# Fitting a nanobody to a helical patch on an EAL domain protein

An arginine projects from a helix of the target, an EAL domain-containing protein from an Acidimicrobiales bacterium. It offers a binder both a charged tip for hydrogen bonds and a long stem to pack against.

Target sequence: MKIDKSFVSEMHRRSEEFTIVRSMIDLGHNLGLKVVAEGVEHADDLQLLRRLGCDLAQGYHLARPLPVDELLGWLAAHEPSTILPRASM

Starting nanobody: QVQLVESGGGLVQAGGSLRLSCAASGSISSIYYNGWYRQAPGKERELVAAIYPGIGILYYADSVKGRFTISRDNAKNTVYLQMNSLKPEDTAVYYCAAKTIYGDGDYWGQGTQVTVSS

Predicted complex (target, then binder):
């Protein structure tokens, strides 16, 4: 199951998009599916996806989706300053 | 915090119908998921039907498809389970549940008994 970048990019700012993202993660897991979030560009969004239990994330110009914890590890090694969280929703 | 109260359970003959209600109160505007679960004696709790209001998706377990209908009345903050063509195998305690977009856990009602006699 894939979550389109239009929802992922807005979820930190808009409650409607956050509701959609959370609903799709929960639905995917209830169906026994892995959930991929597309268009992940911000460390705060990636941390939020981790807390929501999203399985895979794609972004940062990487060619393929990675497990969320692996992408977080990659960011910590390459861009530590981008891991700082945004204000809470 | 969300509080859920089920009602509408009871004793009914096979082939009959019941309508369960789940009234929600508290921080209800953040609910993104409502579910009906059931637990028969000696069995694990199972998901029967669910609704994701924000994406317009309904789910039904195979055992109840075509017989049960989940619905939601936004004005009353109430979720219903219409149960038709009831079978003795539907006998269980029925629980409603809710999930909130900012919460870190599920909210559960106290349960309502449904007993279907043959």
């Amino acid at each position: 199951m894939k979550i389109d970048k239009s929802f992922v990019s807005e979820m930190h700012r808009r409650s409607e998009e956050f509701t959609i993202v959370r609903s799709m993660i929960d639905l995917g897991h209830n169906l026994g599916l892995k959930v991929v979030a597309e268009g992940v560009e911000h460390a705060d969004d990636l941390q939020l996806l981790r807390r929501l239990g999203c399985d895979l994330a794609q972004g940062y110009h990487l060619a393929r989706p990675l497990p969320v914890d692996e992408l977080l590890g990659w960011l910590a090694a390459h861009e530590p300053s981008t891991i700082l969280p945004r204000a809470s929703m | 915090q969300v509080q859920l109260v089920e009602s509408g359970g009871g004793l009914v003959q096979a082939g009959g119908s019941l309508r369960l209600s789940c009234a929600a109160s508290g921080s209800i505007s953040s609910i993104y998921y409502n579910g009906w679960y059931r637990q028969a004696p000696g069995k694990e709790r199972e998901l029967v039907a669910a609704i994701y209001p924000g994406i317009g998706i309904l789910y039904y377990a195979d055992s109840v498809k075509g017989r049960f209908t989940i619905s939601r009345d936004n004005a009353k903050n109430t979720v219903y389970l219409q149960m038709n063509s009831l079978k003795p195998e539907d006998t269980a305690v029925y629980y409603c549940a809710a999930k909130t977009i900012y919460g870190d856990g599920d909210y559960w009602g106290q349960g309502t008994q449904v007993t279907v006699s043959s």

That arginine is Arg22, and its neighbours on the target include Phe18, Ser23, Asp26 and Leu27. The nanobody meets them with its three binding loops, CDR1, CDR2 and CDR3. Numbering runs sequentially along each chain and follows no antibody scheme.

Every edit is made to the nanobody, and each design is built on and compared with the running best, initially the starting sequence. All structures and outcomes here come from computation, not from experiment.

## Design 1

Q: The nanobody's Tyr32, in CDR1, rests against target Arg22, Ser23 and Asp26. Is Tyr32 to Leu a predicted gain or loss for binding?

A: Seemingly a large loss. No reliable pose emerges. Leucine is hydrophobic but probably cannot replace the broad, flat ring lying along the helix.

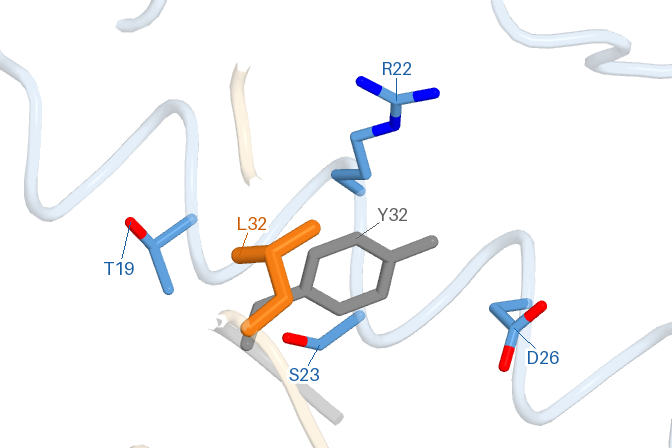
Tyr32 to Leu is overlaid on the earlier pose, with the old side chain gray, the new one orange and target Arg22, Ser23 and Asp26 blue. Each close-up shows one of several predicted models, with close polar atoms joined by dashes; a bond that most other predictions lack is treated as absent in the text.

## Design 2

Q: Alongside Tyr32, the nanobody's Tyr52 (CDR2) hydrogen-bonds to target Asp26 and Asp26 forms a salt bridge with the nanobody's Lys99 (CDR3). Do Tyr32 to Phe, Tyr52 to Arg and Lys99 to Arg render the modelled binder less effective?

A: Yes, far less effective, and its placement becomes uncertain. Two edits are chemically mild, which casts suspicion on Arg52, but their effects cannot be separated.

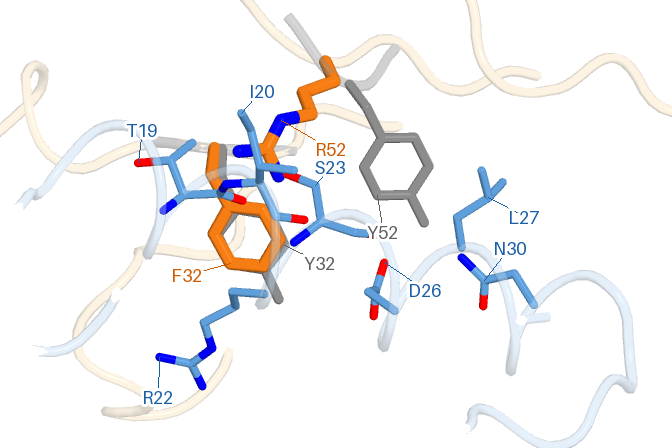
Tyr52 to Arg and Tyr32 to Phe are overlaid near target Arg22, Asp26 and Asn30.

## Design 3

Q: The nanobody's Tyr52 also covers target Ser23 and Leu27, while its Tyr102, in CDR3, meets target Phe18. Is predicted binding impaired by Tyr52 to Gln with Tyr102 to Phe?

A: Yes, severely, leaving no dependable pose. Phenylalanine keeps an aromatic ring, so the ring lost at position 52 is the likelier cause.

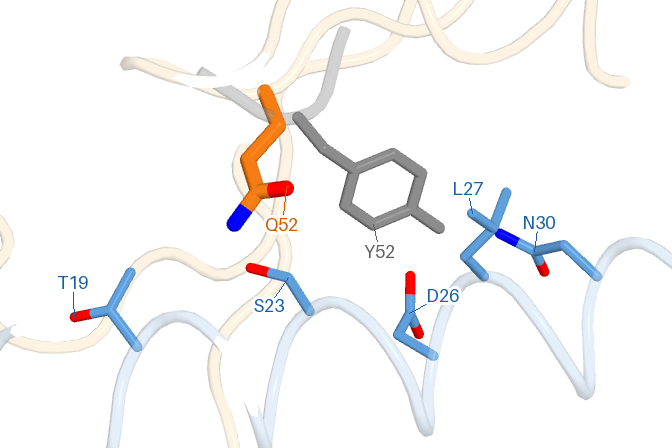
Tyr52 to Gln is overlaid beside target Ser23, Asp26, Leu27 and Asn30.

## Design 4

Q: In CDR3, Thr100 and Gly103 hydrogen-bond through their backbones to target Arg22, and Tyr102 touches target Phe18. Do Thr100 to Arg, Tyr102 to Lys and Gly103 to Asp reduce predicted affinity?

A: Yes, they reduce it, and the pose is uncertain. New positive charges near the target's arginine, or a reshaped loop, could be responsible.

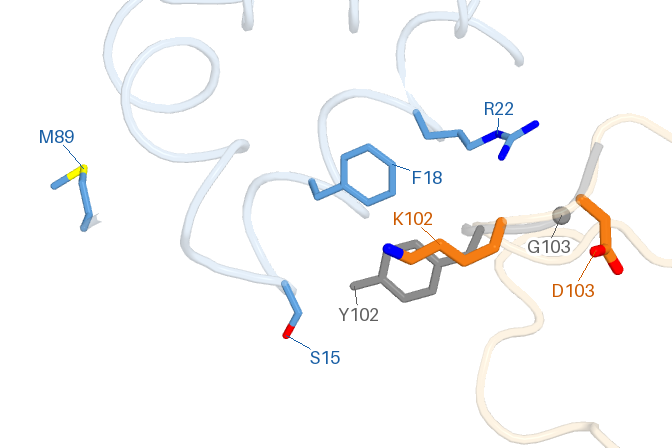
Tyr102 to Lys and Gly103 to Asp appear with target Ser15, Phe18 and Arg22.

## Design 5

Q: The nanobody's Tyr52 and Ile57 both lean on target Leu27, and its Tyr102 on target Phe18. Is the modelled interaction likely to be reinforced by Tyr52 to His, Ile57 to Ala and Tyr102 to Lys?

A: No, likely much undermined, with no convincing placement. Each edit plausibly removes some cover from the target's hydrophobic side chains.

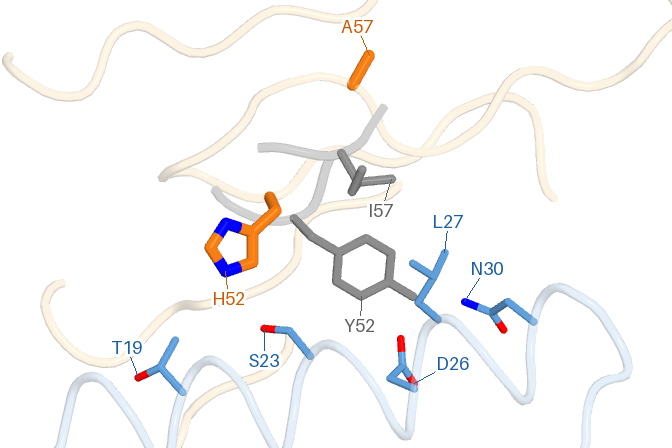
Tyr52 to His and Ile57 to Ala are overlaid near target Asp26, Leu27 and Asn30.

## Design 6

Q: The nanobody's Tyr32 lies along the helix, while its Gly54, in CDR2, grazes target Ile20. Is Tyr32 to Gln with Gly54 to Pro a predicted gain or loss?

A: Seemingly a heavy loss, without a trustworthy pose. Glutamine gives up the ring and proline restricts the backbone, and either might spoil the fit.

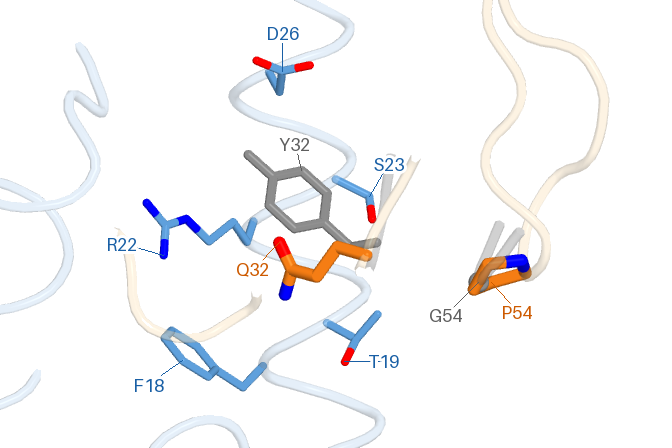
Tyr32 to Gln and Gly54 to Pro are overlaid by target Thr19, Arg22, Ser23 and Asp26.

## Design 7

Q: Tyr32 to Trp enlarges the ring facing target Arg22, Ser23 and Asp26. Does it render the binder less effective in the prediction?

A: Yes, much less effective, and the complex cannot be placed reliably. Being aromatic is apparently not enough here. Tyrosine's size, and perhaps its hydroxyl, may matter too.

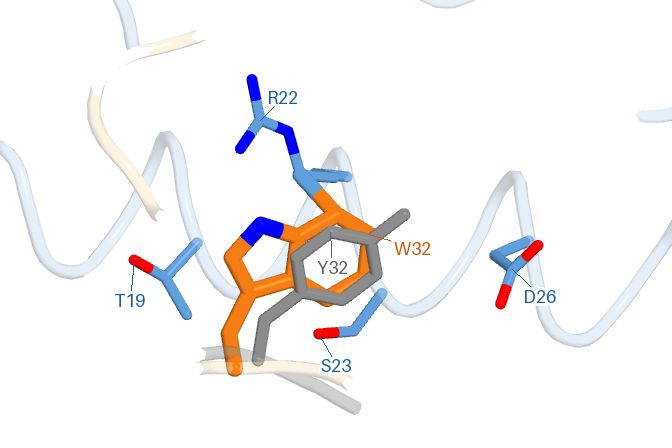
Tyr32 to Trp is shown with target Thr19, Arg22, Ser23 and Asp26.

## Design 8

Q: In CDR3, Ile101 sits against target Phe18 and Thr19, and its backbone hydrogen-bonds to target Arg22. Is computed binding impaired by Ile101 to Asp?

A: Yes, badly, and no clear pose remains. Aspartate is probably costly to bury against a phenyl ring, even with an arginine nearby.

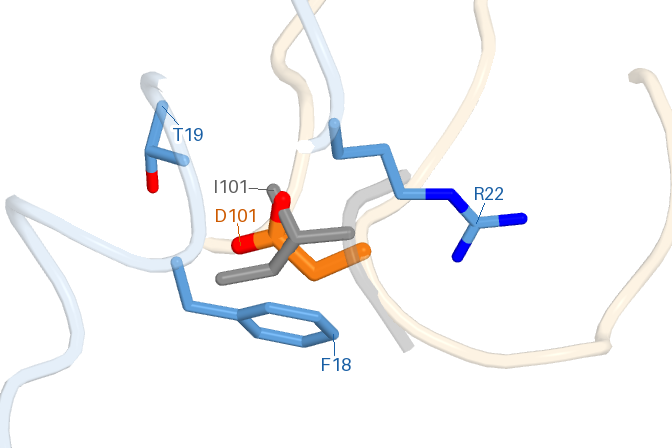
Ile101 to Asp is overlaid next to target Phe18, Thr19 and Arg22.

## Design 9

Q: Tyr32 to Asp and Tyr102 to Lys replace the rings touching target Asp26 and Phe18, respectively, with charges. Do they reduce expected affinity?

A: Yes, sharply, and the pose is unresolved. Lost packing may contribute, as may repulsion between the new aspartate and target Asp26.

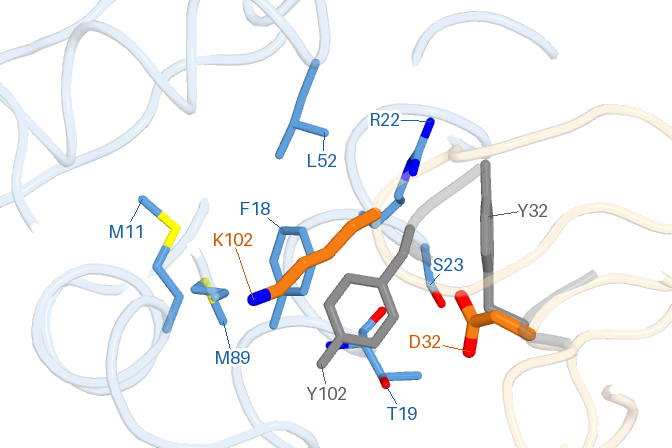
Tyr32 to Asp and Tyr102 to Lys are overlaid near target Phe18, Arg22 and Ser23.

## Design 10

Q: The nanobody's Gly54 skims target Ile20, and its Gly103 backbone bonds to target Arg22. Is the modelled interaction likely to be reinforced by Gly54 to Ala and Gly103 to Tyr?

A: Yes, likely reinforced, and both edits enter the running best. Ala54 brushes target Thr19, Ile20 and Ser23. Around target Arg22, the nanobody's Tyr103 makes light contact, Ile101 gains packing, Asp104 gains a salt bridge and Thr100 loses its backbone bond. Replacing flexible glycines may steady the loops, though neither edit can take sole credit.

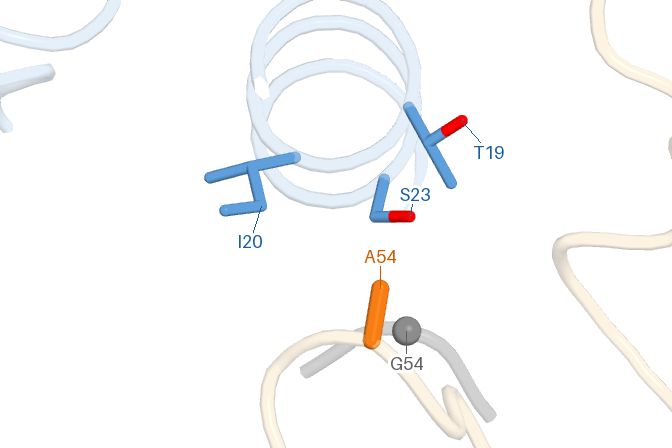
Gly54 to Ala is shown with target Thr19, Ile20 and Ser23.

## Design 11

Q: The nanobody's Ile101 now contacts target Phe18, Thr19 and Arg22. Is Ile101 to Leu a gain or a loss for predicted binding?

A: Seemingly a wash, so the running best keeps isoleucine. Leucine makes the same contacts, and the nanobody's Ala54 settles against target Thr19. Either hydrophobic shape appears to fit.

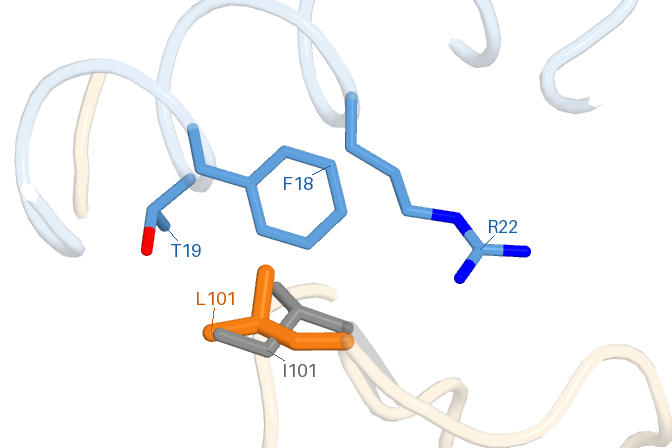
Ile101 to Leu appears beside target Phe18, Thr19 and Arg22.

## Design 12

Q: In CDR1, Tyr33 only just reaches target Asp26 and Asn30. Does Tyr33 to Met render the modelled binder less effective?

A: No, more effective, and this becomes the running best. Met33 merely grazes target Asp26, but the nanobody's Leu47, Ala54 and Tyr59 gain packing on target Asn30, Thr19 and Leu27, respectively. Its Tyr32 leaves target Ser23, and its Lys99 loses the packing and salt bridge with target Asp26. A slimmer, flexible side chain may let the surrounding surface seat better.

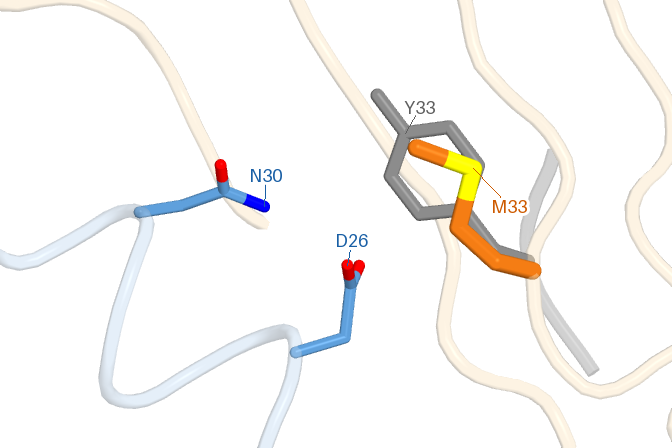
Tyr33 to Met is shown with target Asp26 and Asn30.

## Design 13

Q: The nanobody's Met33 grazes target Asp26, its Tyr59 covers target Leu27, Asn30 and Leu31, and its Ile101 meets target Phe18 and Thr19. Is predicted binding impaired by Met33 to Tyr, Tyr59 to Thr and Ile101 to Glu?

A: Yes, greatly. The pose shifts: Tyr33 has no stable contact, Thr59 hydrogen-bonds to target Arg51, and Glu101 forms a salt bridge with target Arg13. These polar contacts apparently fail to repay the lost packing.

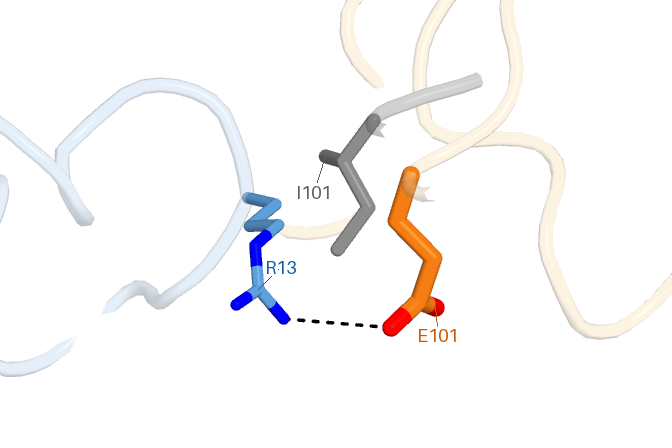
Ile101 to Glu appears with target Arg13, the old binder overlaid on the new pose.

## Design 14

Q: The nanobody's Tyr52 lies over target Ser23, Asp26 and Leu27 and hydrogen-bonds to target Asp26 and Asn30. Does Tyr52 to Asp reduce computed affinity?

A: Yes, steeply, with no reliable pose. This edit isolates position 52, where losing the ring and bringing a negative charge toward target Asp26 probably both hurt.

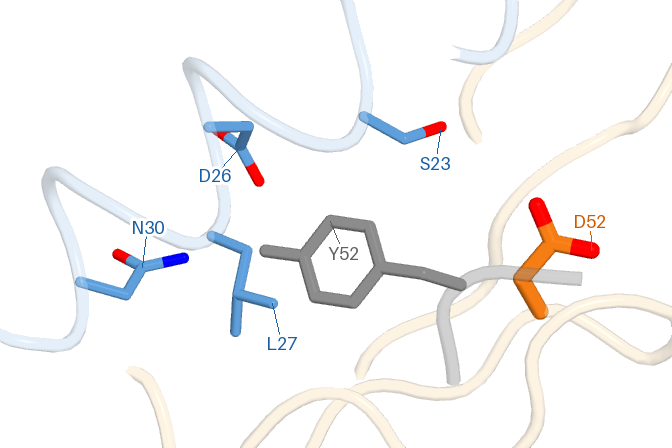
Tyr52 to Asp is overlaid beside target Ser23, Asp26, Leu27 and Asn30.

## Design 15

Q: The nanobody's Tyr32 and Tyr52 both meet target Asp26, while its Tyr102 now brushes target Arg22. Is the predicted interaction likely to be reinforced by Tyr32 to Trp, Tyr52 to Thr and Tyr102 to Gln?

A: No, likely severely undermined, and placement is uncertain. Trp32 was damaging alone in design 7, and the added edits evidently do not rescue it.

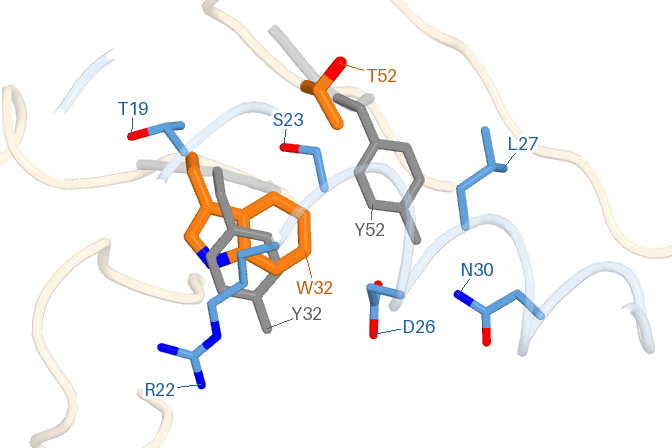
Tyr32 to Trp and Tyr52 to Thr are overlaid near target Arg22, Asp26 and Leu27.

## Design 16

Q: The nanobody's Ile31 skims target Thr19, its Tyr52 bonds to target Asp26 and Asn30, and its Ile55 nestles against target Ile20, Ser23 and Met24. Are Ile31 to Gln, Tyr52 to Met and Ile55 to Phe a predicted gain or loss?

A: Seemingly a large loss, with no settled pose. Methionine lacks tyrosine's hydroxyl and phenylalanine may crowd the helix, but the blame cannot be apportioned.

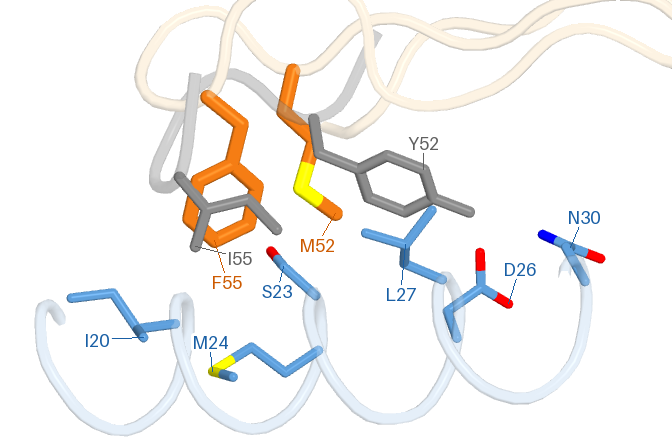
Ile55 to Phe and Tyr52 to Met are overlaid by target Ile20, Met24, Asp26 and Leu27.

## Design 17

Q: The nanobody's Ile28 (CDR1) and Asp104 (CDR3) have no lasting contact in the running best, while its Ile101 meets target Phe18 and Thr19. Do Ile28 to Thr, Ile101 to Leu and Asp104 to Phe render the modelled binder less effective?

A: No, more effective, and all three are kept. Phe104 packs against target Arg22, Arg51 and Leu52, Leu101 adds target Ser15 and Arg22, and Thr28 stays out of contact. The nanobody's Lys99 regains its salt bridge, its Tyr32 trades target Asp26 for Ser23, and its Tyr59 loses some contact. Since Leu101 alone was neutral earlier, Phe104's new packing is a plausible explanation, though no design isolates it.

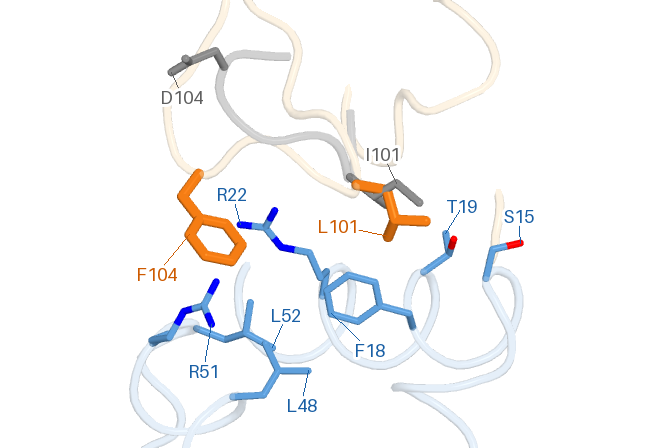
Ile101 to Leu and Asp104 to Phe appear with target Phe18, Arg22, Arg51 and Leu52.

## What this target wants

Design 17 is the overall best, predicted to bind far better than the start. It carries Ile28 to Thr, Tyr33 to Met, Gly54 to Ala, Ile101 to Leu, Gly103 to Tyr and Asp104 to Phe.

Final sequence: QVQLVESGGGLVQAGGSLRLSCAASGSTSSIYMNGWYRQAPGKERELVAAIYPAIGILYYADSVKGRFTISRDNAKNTVYLQMNSLKPEDTAVYYCAAKTLYYFGDYWGQGTQVTVSS

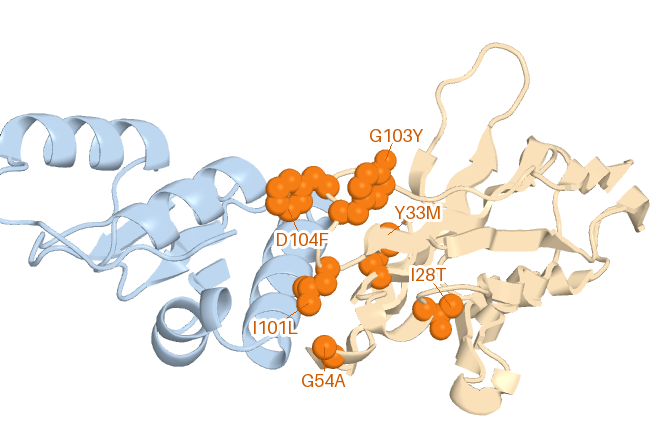
The final complex shows the target in pale blue and the nanobody in pale orange, with side chains that differ from the start as orange spheres.

The predictions favor tyrosines at nanobody positions 32 and 52. The first lies against target Arg22 and Ser23, and the second covers target Leu27 while hydrogen-bonding to target Asp26 and Asn30. Every design replacing either fares far worse, although many carry other edits too. The nanobody's Ile55, Ile57 and Tyr59 extend the packing along the helix.

In CDR3, they favor leucine or isoleucine at 101 against target Phe18, with a backbone placed to hydrogen-bond to target Arg22. Methionine is preferred to tyrosine at nanobody position 33, while its Ala54, Tyr103 and Phe104 are supported only in combination with other edits.

The predictions argue against acidic side chains at nanobody positions 52 and 101, and against swapping Tyr32 for leucine or the larger tryptophan. Salt bridges come and go among the improved designs, so despite its charges, this site appears chiefly to reward well-fitted hydrophobic and aromatic side chains.